The target was transcription termination factor Rho from Bacillales, in a sequence that may represent a single domain. Its binding site combined a run of strands, their neighboring loops and one face of a helix.

Target sequence: MNWEDVCQAFPEQWVLIEAVQAHTNEESERILDEIAPLKKFSNSPDAMRAYQKIHRNDPRRELYVLHTSRKEPNIIEKKWVGVRK

The starting design was an 87-residue minibinder: GNNYEEKSLTIQLEEDPDEKGKYYAAIIHGGPGGSGEALFTEVKDPKILKLLKRLVEEGEDFDDLTPEEVKLFDDFMIEAEKEINNQ

All structures and binding effects described here were predicted by computation, with no experimental measurement behind them.

At the start, binder residues K7, L9 and I11 formed backbone hydrogen bonds with Rho W80, K78 and I76, pairing the two chains along the binder's first strand. Binder Y24 lay against Rho W14 and S44, and binder F62, V70 and F73 gathered around Rho W80. Each design was built from and compared with the template, meaning the best design up to that point. All mutations were in the binder.

## Design 1: G30->S

G30, in the binder's second strand, had no lasting contact with Rho. Serine was predicted to be tolerated, and the template was kept. The small hydroxyl side chain found no steady partner either, which probably explains the tie.

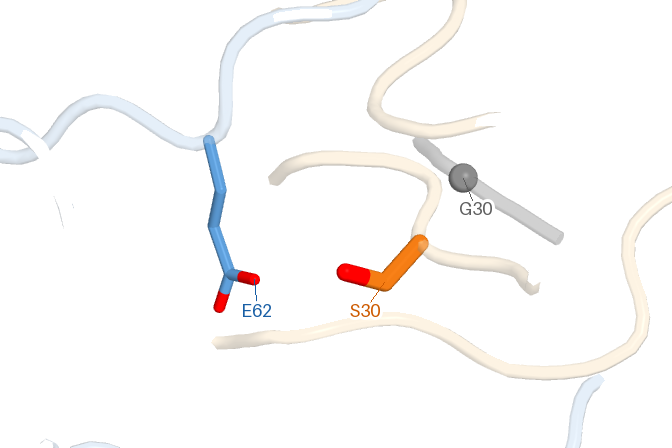
G30->S near Rho E62, with the old residue in gray, the new side chain in orange and the target in blue. In every panel, a dashed line is a polar contact in that particular model; the discussion ignores those that don't recur across predictions.

## Design 2: E6->Q

This mutation removed the charge from E6, a loop residue with no regular target partner. The ranking hardly moved. Q6 also stayed free, and a new backbone hydrogen bond from binder L13 to Rho R70 brought no evident benefit.

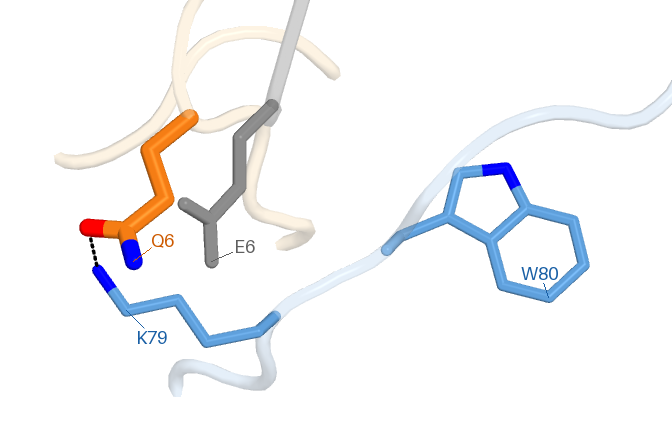
E6->Q beside Rho K79 and W80.

## Design 3: S35->D and F40->Y

Loop residue S35 grazed Rho P59, while F40, in the third strand, rested on Rho M48 and V65. Together, the mutations were predicted to be neutral. D35 brushed Rho P59 and R60, and Y40 kept the M48 contact and hydrogen-bonded to Rho S44. Binder Y24 lost its own bond to that serine, so one bond may simply have replaced another.

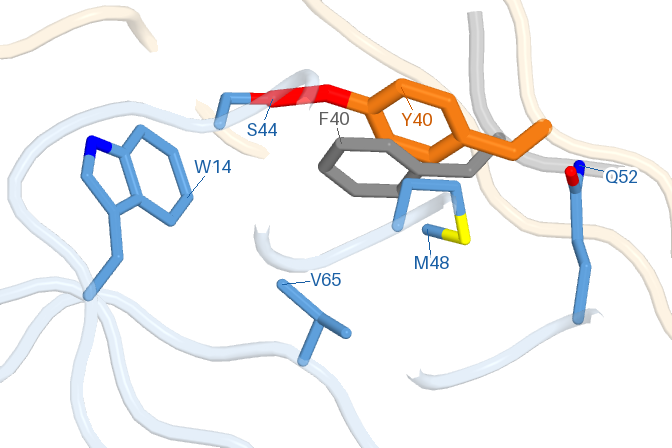
F40->Y among Rho W14, S44, M48, Q52 and V65.

## Design 4: E6->V and L55->P

E6 was unengaged, whereas L55, in the first helix, bonded through its backbone to Rho K78. The design ranked level with the template and was not adopted. It took a different pose, with V6 just reaching Rho H55 and P55 making no steady contact. Similar rankings can therefore conceal different arrangements.

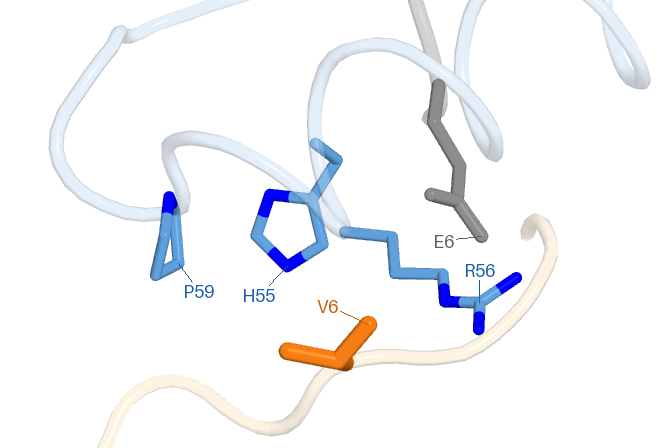
E6->V near Rho H55, R56 and P59, with the old binder overlaid on the new pose.

## Design 5: L9->I

L9, in the first strand, paired its backbone with Rho K78 and leaned on Rho W80. Isoleucine left predicted binding about the same. It preserved both interactions and added packing against K78, while binder Y4 met Rho V81. The two similar side chains seemed interchangeable.

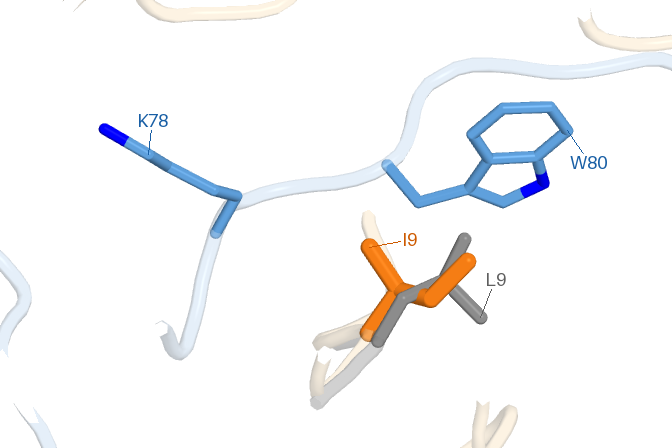
L9->I next to Rho K78 and W80.

## Design 6: L9->D

Here a short, charged side chain replaced the leucine lying on Rho W80. This too was predicted to be tolerated, and leucine stayed in the template. D9 lost the packing but retained backbone pairing with Rho K78, and binder H29 now touched W80. The backbone apparently mattered more than the side chain at this position.

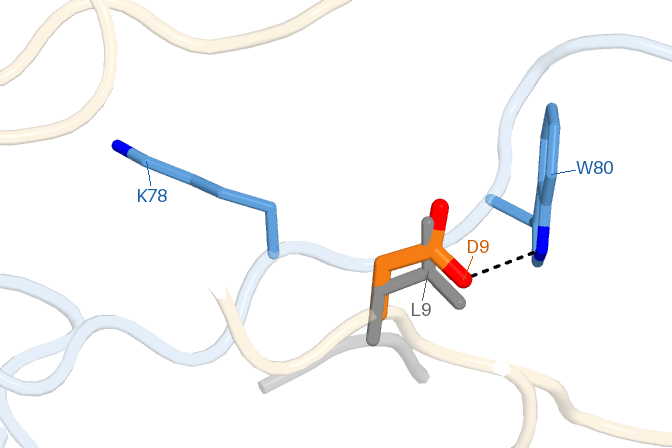
L9->D next to Rho K78 and W80.

## Design 7: A26->S and G30->S

Neither of these second-strand residues made a consistent contact with Rho. The double mutant ranked higher and became the template. S26 lightly touched Rho Y64 and V65, and S30 skimmed Rho E77. Binder T10, Q12 and E14 gained packing on Rho R30, L66 and W14, respectively, while Q12 lost its bond to Rho V65 and binder A38 its packing on Rho Y51 and H55. Since G30->S alone had been neutral, S26 probably made the difference, alone or with S30, perhaps by shifting how the sheet sat.

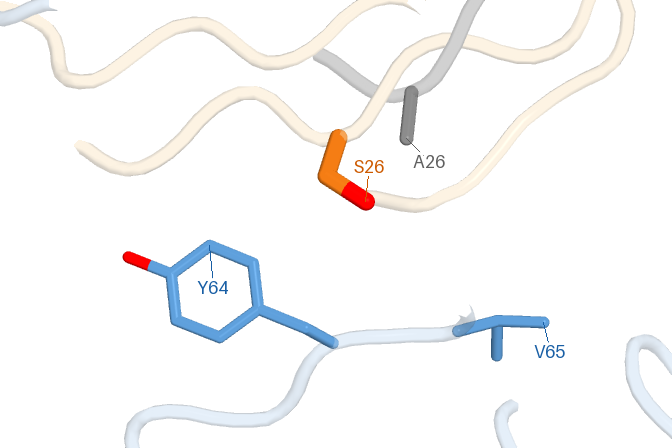
A26->S facing Rho Y64 and V65.

## Design 8: A38->W

A38, in the third strand, made a backbone hydrogen bond to Rho H55. Tryptophan was predicted to be damaging and was dropped. It nevertheless packed against Rho Y51, H55, L63 and Y64 and added hydrogen bonds to Y51 and L63. Fitting the large ring may have strained the interface, though the contacts alone did not explain the loss.

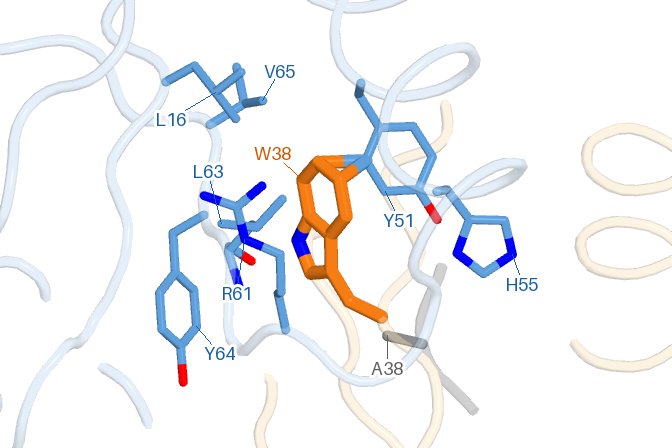
A38->W among Rho Y51, H55, L63 and Y64.

## Design 9: K7->L

Loop residue K7 was paired backbone to backbone with Rho W80. With leucine, the design ranked about as before. L7 kept the pairing and added packing on the tryptophan. Elsewhere, binder I84 met Rho Q52 and binder E14 left Rho L66, so gains and losses may have balanced.

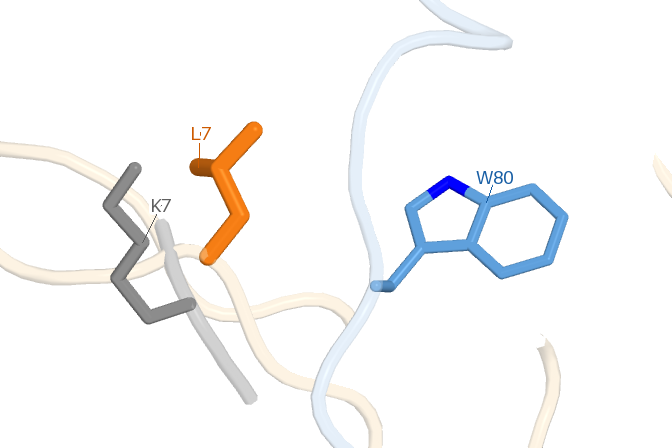
K7->L alongside Rho W80.

## Design 10: Q12->F

Q12, in the first strand, lay against Rho L66 and I75. The phenylalanine variant was a poorer predicted binder. F12 touched the same two residues, but the salt bridge between binder E14 and Rho R70 disappeared. The rigid ring may have disturbed that nearby pair, outweighing some packing gained elsewhere.

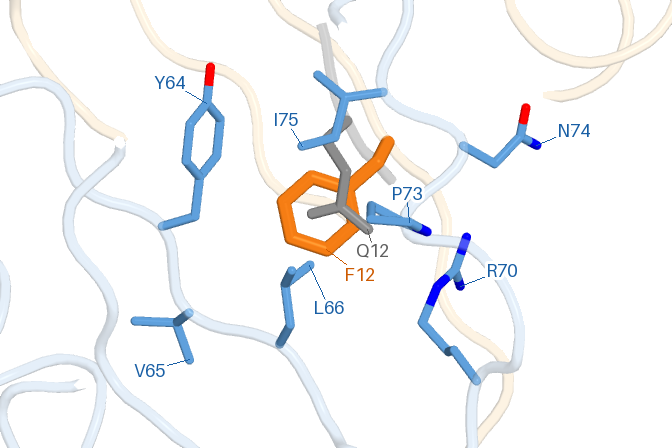
Q12->F with Rho L66, R70, I75 and their neighbors.

## Design 11: S30->H

S30 had only a glancing contact with Rho E77. Histidine was predicted to be advantageous and was carried forward. H30 just reached Rho R30 and E62, and binder I84 gained a backbone hydrogen bond to Rho R56. A larger polar side chain may suit this charged patch, although such light contacts left the reason uncertain.

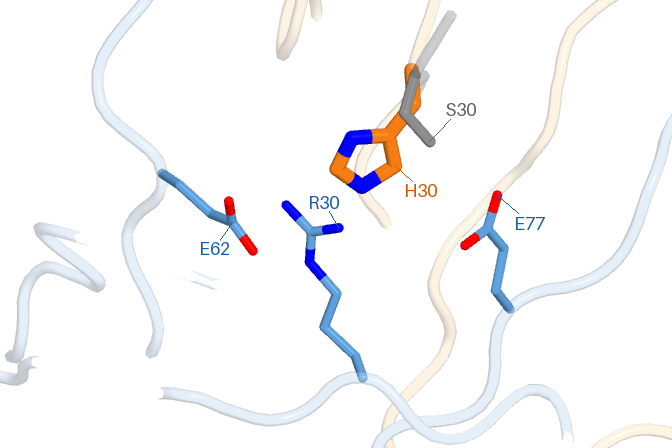
S30->H near Rho R30, E62 and E77.

## Design 12: Q87->V

Q87, at the binder's C-terminus, hydrogen-bonded to Rho Q52. Valine was predicted to be tolerated but was not kept. It gave up the bond and merely grazed Rho R56, suggesting that a hydrogen bond at the chain's end contributed little.

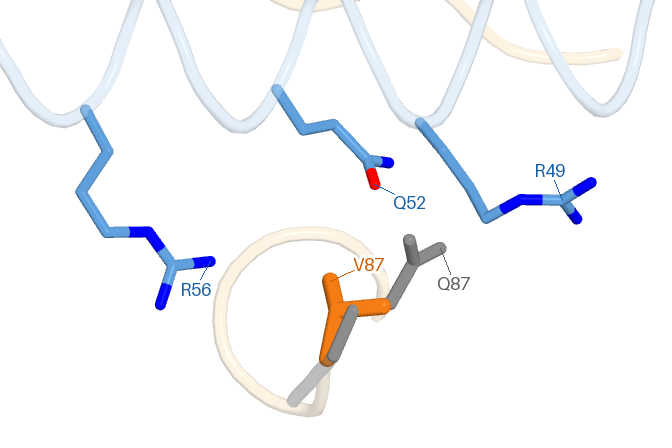
Q87->V near Rho R49, Q52 and R56.

## Design 13: H30->A

This mutation removed the ring that brushed Rho R30 and E62. The design ranked lower. A30 had no steady partner, and although binder Y4 reached Rho V83, binder T10 lost Rho I75 and binder I84 its bond to Rho R56. Histidine seemed to contribute more than its faint contacts implied.

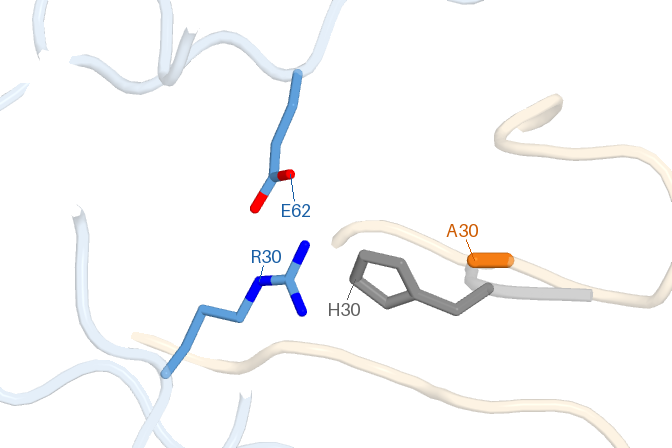
H30->A opposite Rho R30 and E62.

## Design 14: E6->F and L9->F

E6 was still free, and L9 still paired with Rho K78 and rested on Rho W80. Two phenylalanines made no clear difference to predicted binding, so the template stood. Both rings met W80, and F9 also packed against K78. That lysine lost its salt bridge with binder D61 and its contact with binder F62, which may have offset the gains here and elsewhere.

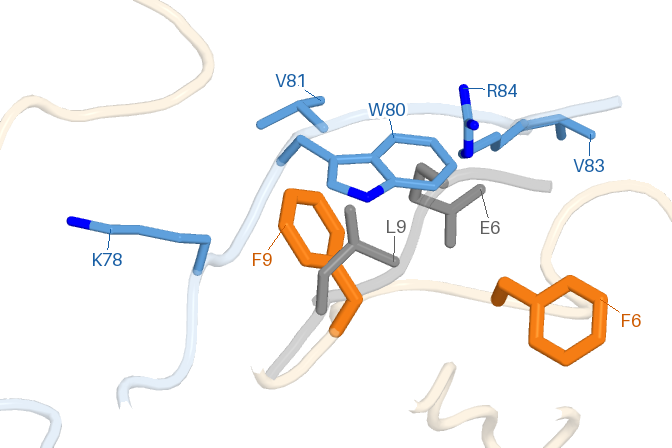
L9->F and E6->F around Rho K78, W80, V81, V83 and R84.

## Design 15: V56->E

V56, in the first helix, sat at the fringe of Rho N74 and I76. Glutamate was predicted to destabilize the complex. E56 packed against I76, and bringing a charge up to that nonpolar side chain probably cost hydration with no salt bridge in return.

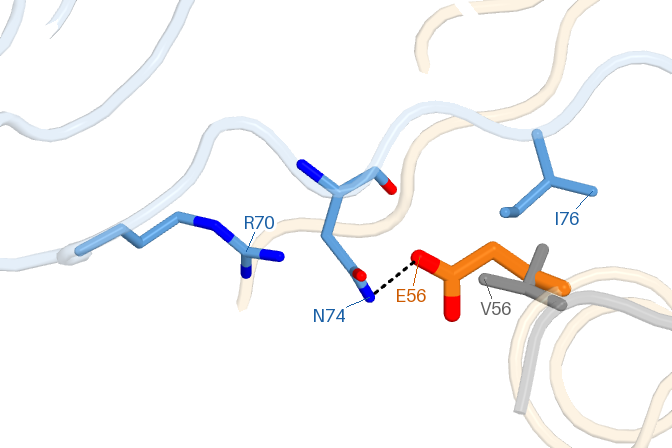
V56->E beside Rho R70, N74 and I76.

## Design 16: H30->Y

The histidine lightly touching Rho R30 and E62 was exchanged for a longer aromatic residue. The result was a poorer predicted binder, even though Y30 hydrogen-bonded to E62 and packed against it. Those contacts did not account for the drop, but the series at this position suggested a preference for histidine's intermediate size and polar ring.

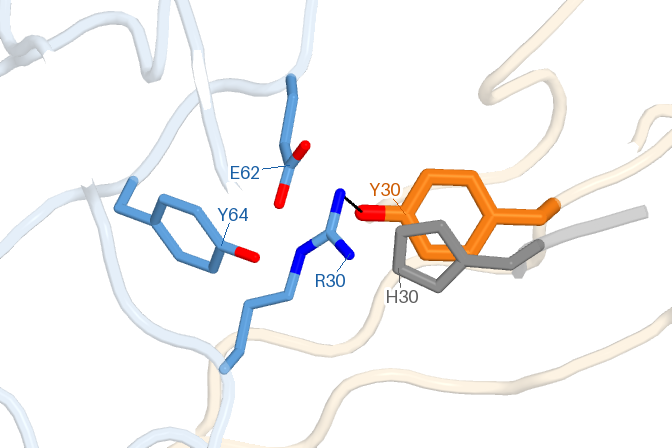
H30->Y near Rho R30, E62 and Y64.

## Design 17: E6->L and Y24->H

E6 had no steady partner, while Y24, in the second strand, covered Rho W14, S44 and M48 and hydrogen-bonded to S44. The pair of mutations was predicted to be damaging. L6 skimmed Rho W80 and V81, and H24 kept the tyrosine's contacts except for M48. That lost nonpolar packing was a plausible cause, but neither mutation was tried alone.

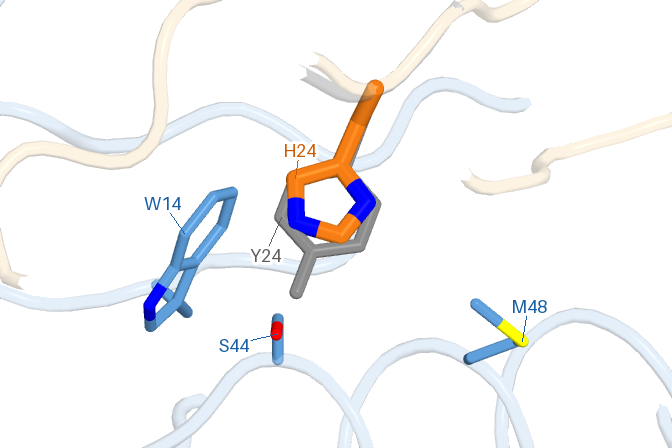
Y24->H against Rho W14, S44 and M48.

## Design 18: T10->I

T10, in the first strand, contacted Rho R30, I75 and E77. Isoleucine was predicted to stabilize the complex and entered the template. I10 packed against Rho R30, Y64 and E77, and binder H30 now lay against E77 and hydrogen-bonded to it, though binder L55 lost its bond to Rho K78. Isoleucine shares threonine's strand-favoring branched shape, and its extra nonpolar surface probably suited the tyrosine ring.

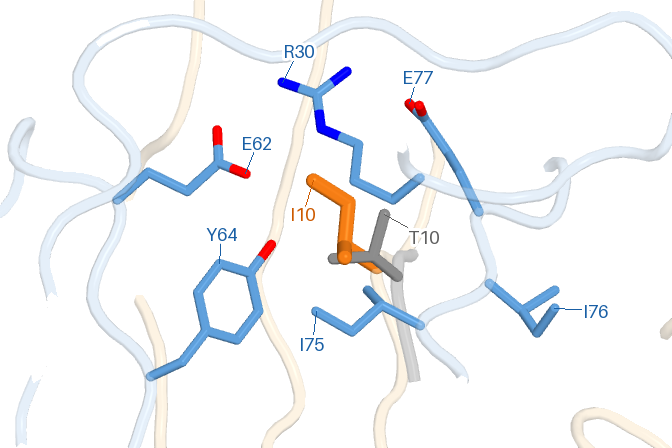
T10->I among Rho R30, Y64, I75 and E77.

## Design 19: E5->P

E5, in the N-terminal loop, had no persistent contact with Rho. The proline variant ranked higher and was retained. P5 also stayed off the target, but its neighbor Y4 settled onto Rho T24 and E77. Proline restricts backbone motion and may have held the loop in a shape that presented this tyrosine.

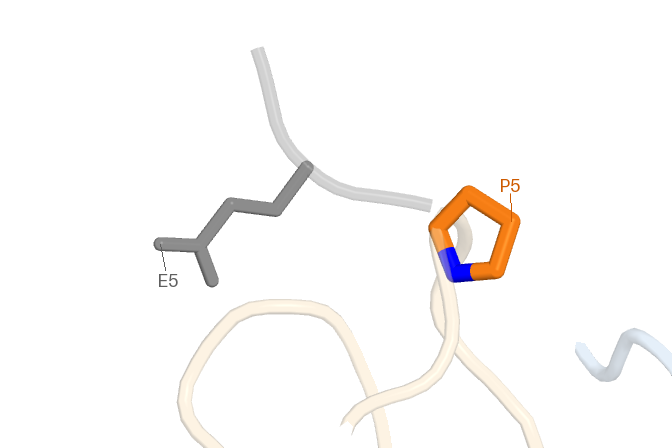
E5->P with the old binder overlaid on the new pose and no Rho residue close enough to draw.

## What the predictions favored

Design 19 was the best overall, carrying E5->P, T10->I, A26->S and G30->H. It ranked far above the start, and its interface was predicted with confidence.

Final sequence: GNNYPEKSLIIQLEEDPDEKGKYYASIIHHGPGGSGEALFTEVKDPKILKLLKRLVEEGEDFDDLTPEEVKLFDDFMIEAEKEINNQ

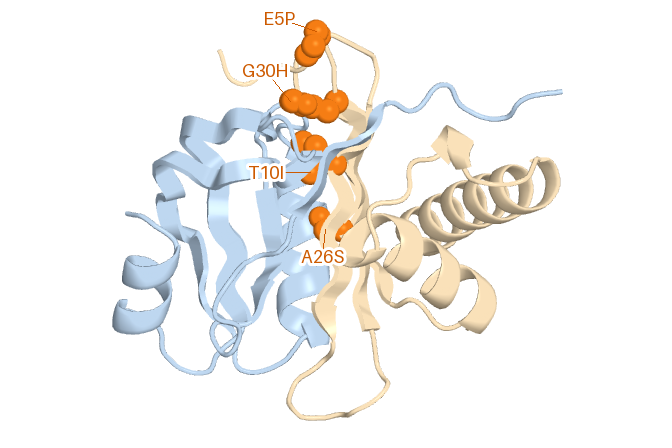
The final complex, with Rho in pale blue, the binder in pale orange and side chains that differ from the start as orange spheres.

The predictions favored a binder that paired its backbone at positions 7, 9 and 11 with Rho W80, K78 and I76, with considerable side-chain freedom at position 9. Around this pairing, binder F62, V70 and F73 offered nonpolar surface to Rho W80, and binder E14 and D61 formed salt bridges with Rho R70 and K78. The binder's aromatic Y24 and F40 covered the patch around Rho M48.

Within that frame, the preferred choices were a branched nonpolar residue at position 10, serine at 26, histidine at 30 and proline at 5, outside the interface itself. The predictions argued against tryptophan at 38, phenylalanine at 12, a negative charge at 56, alanine or tyrosine at 30 and, less certainly, histidine at 24. Larger aromatic side chains often added contacts without improving predicted binding, so fit appeared to matter more to this target than bulk.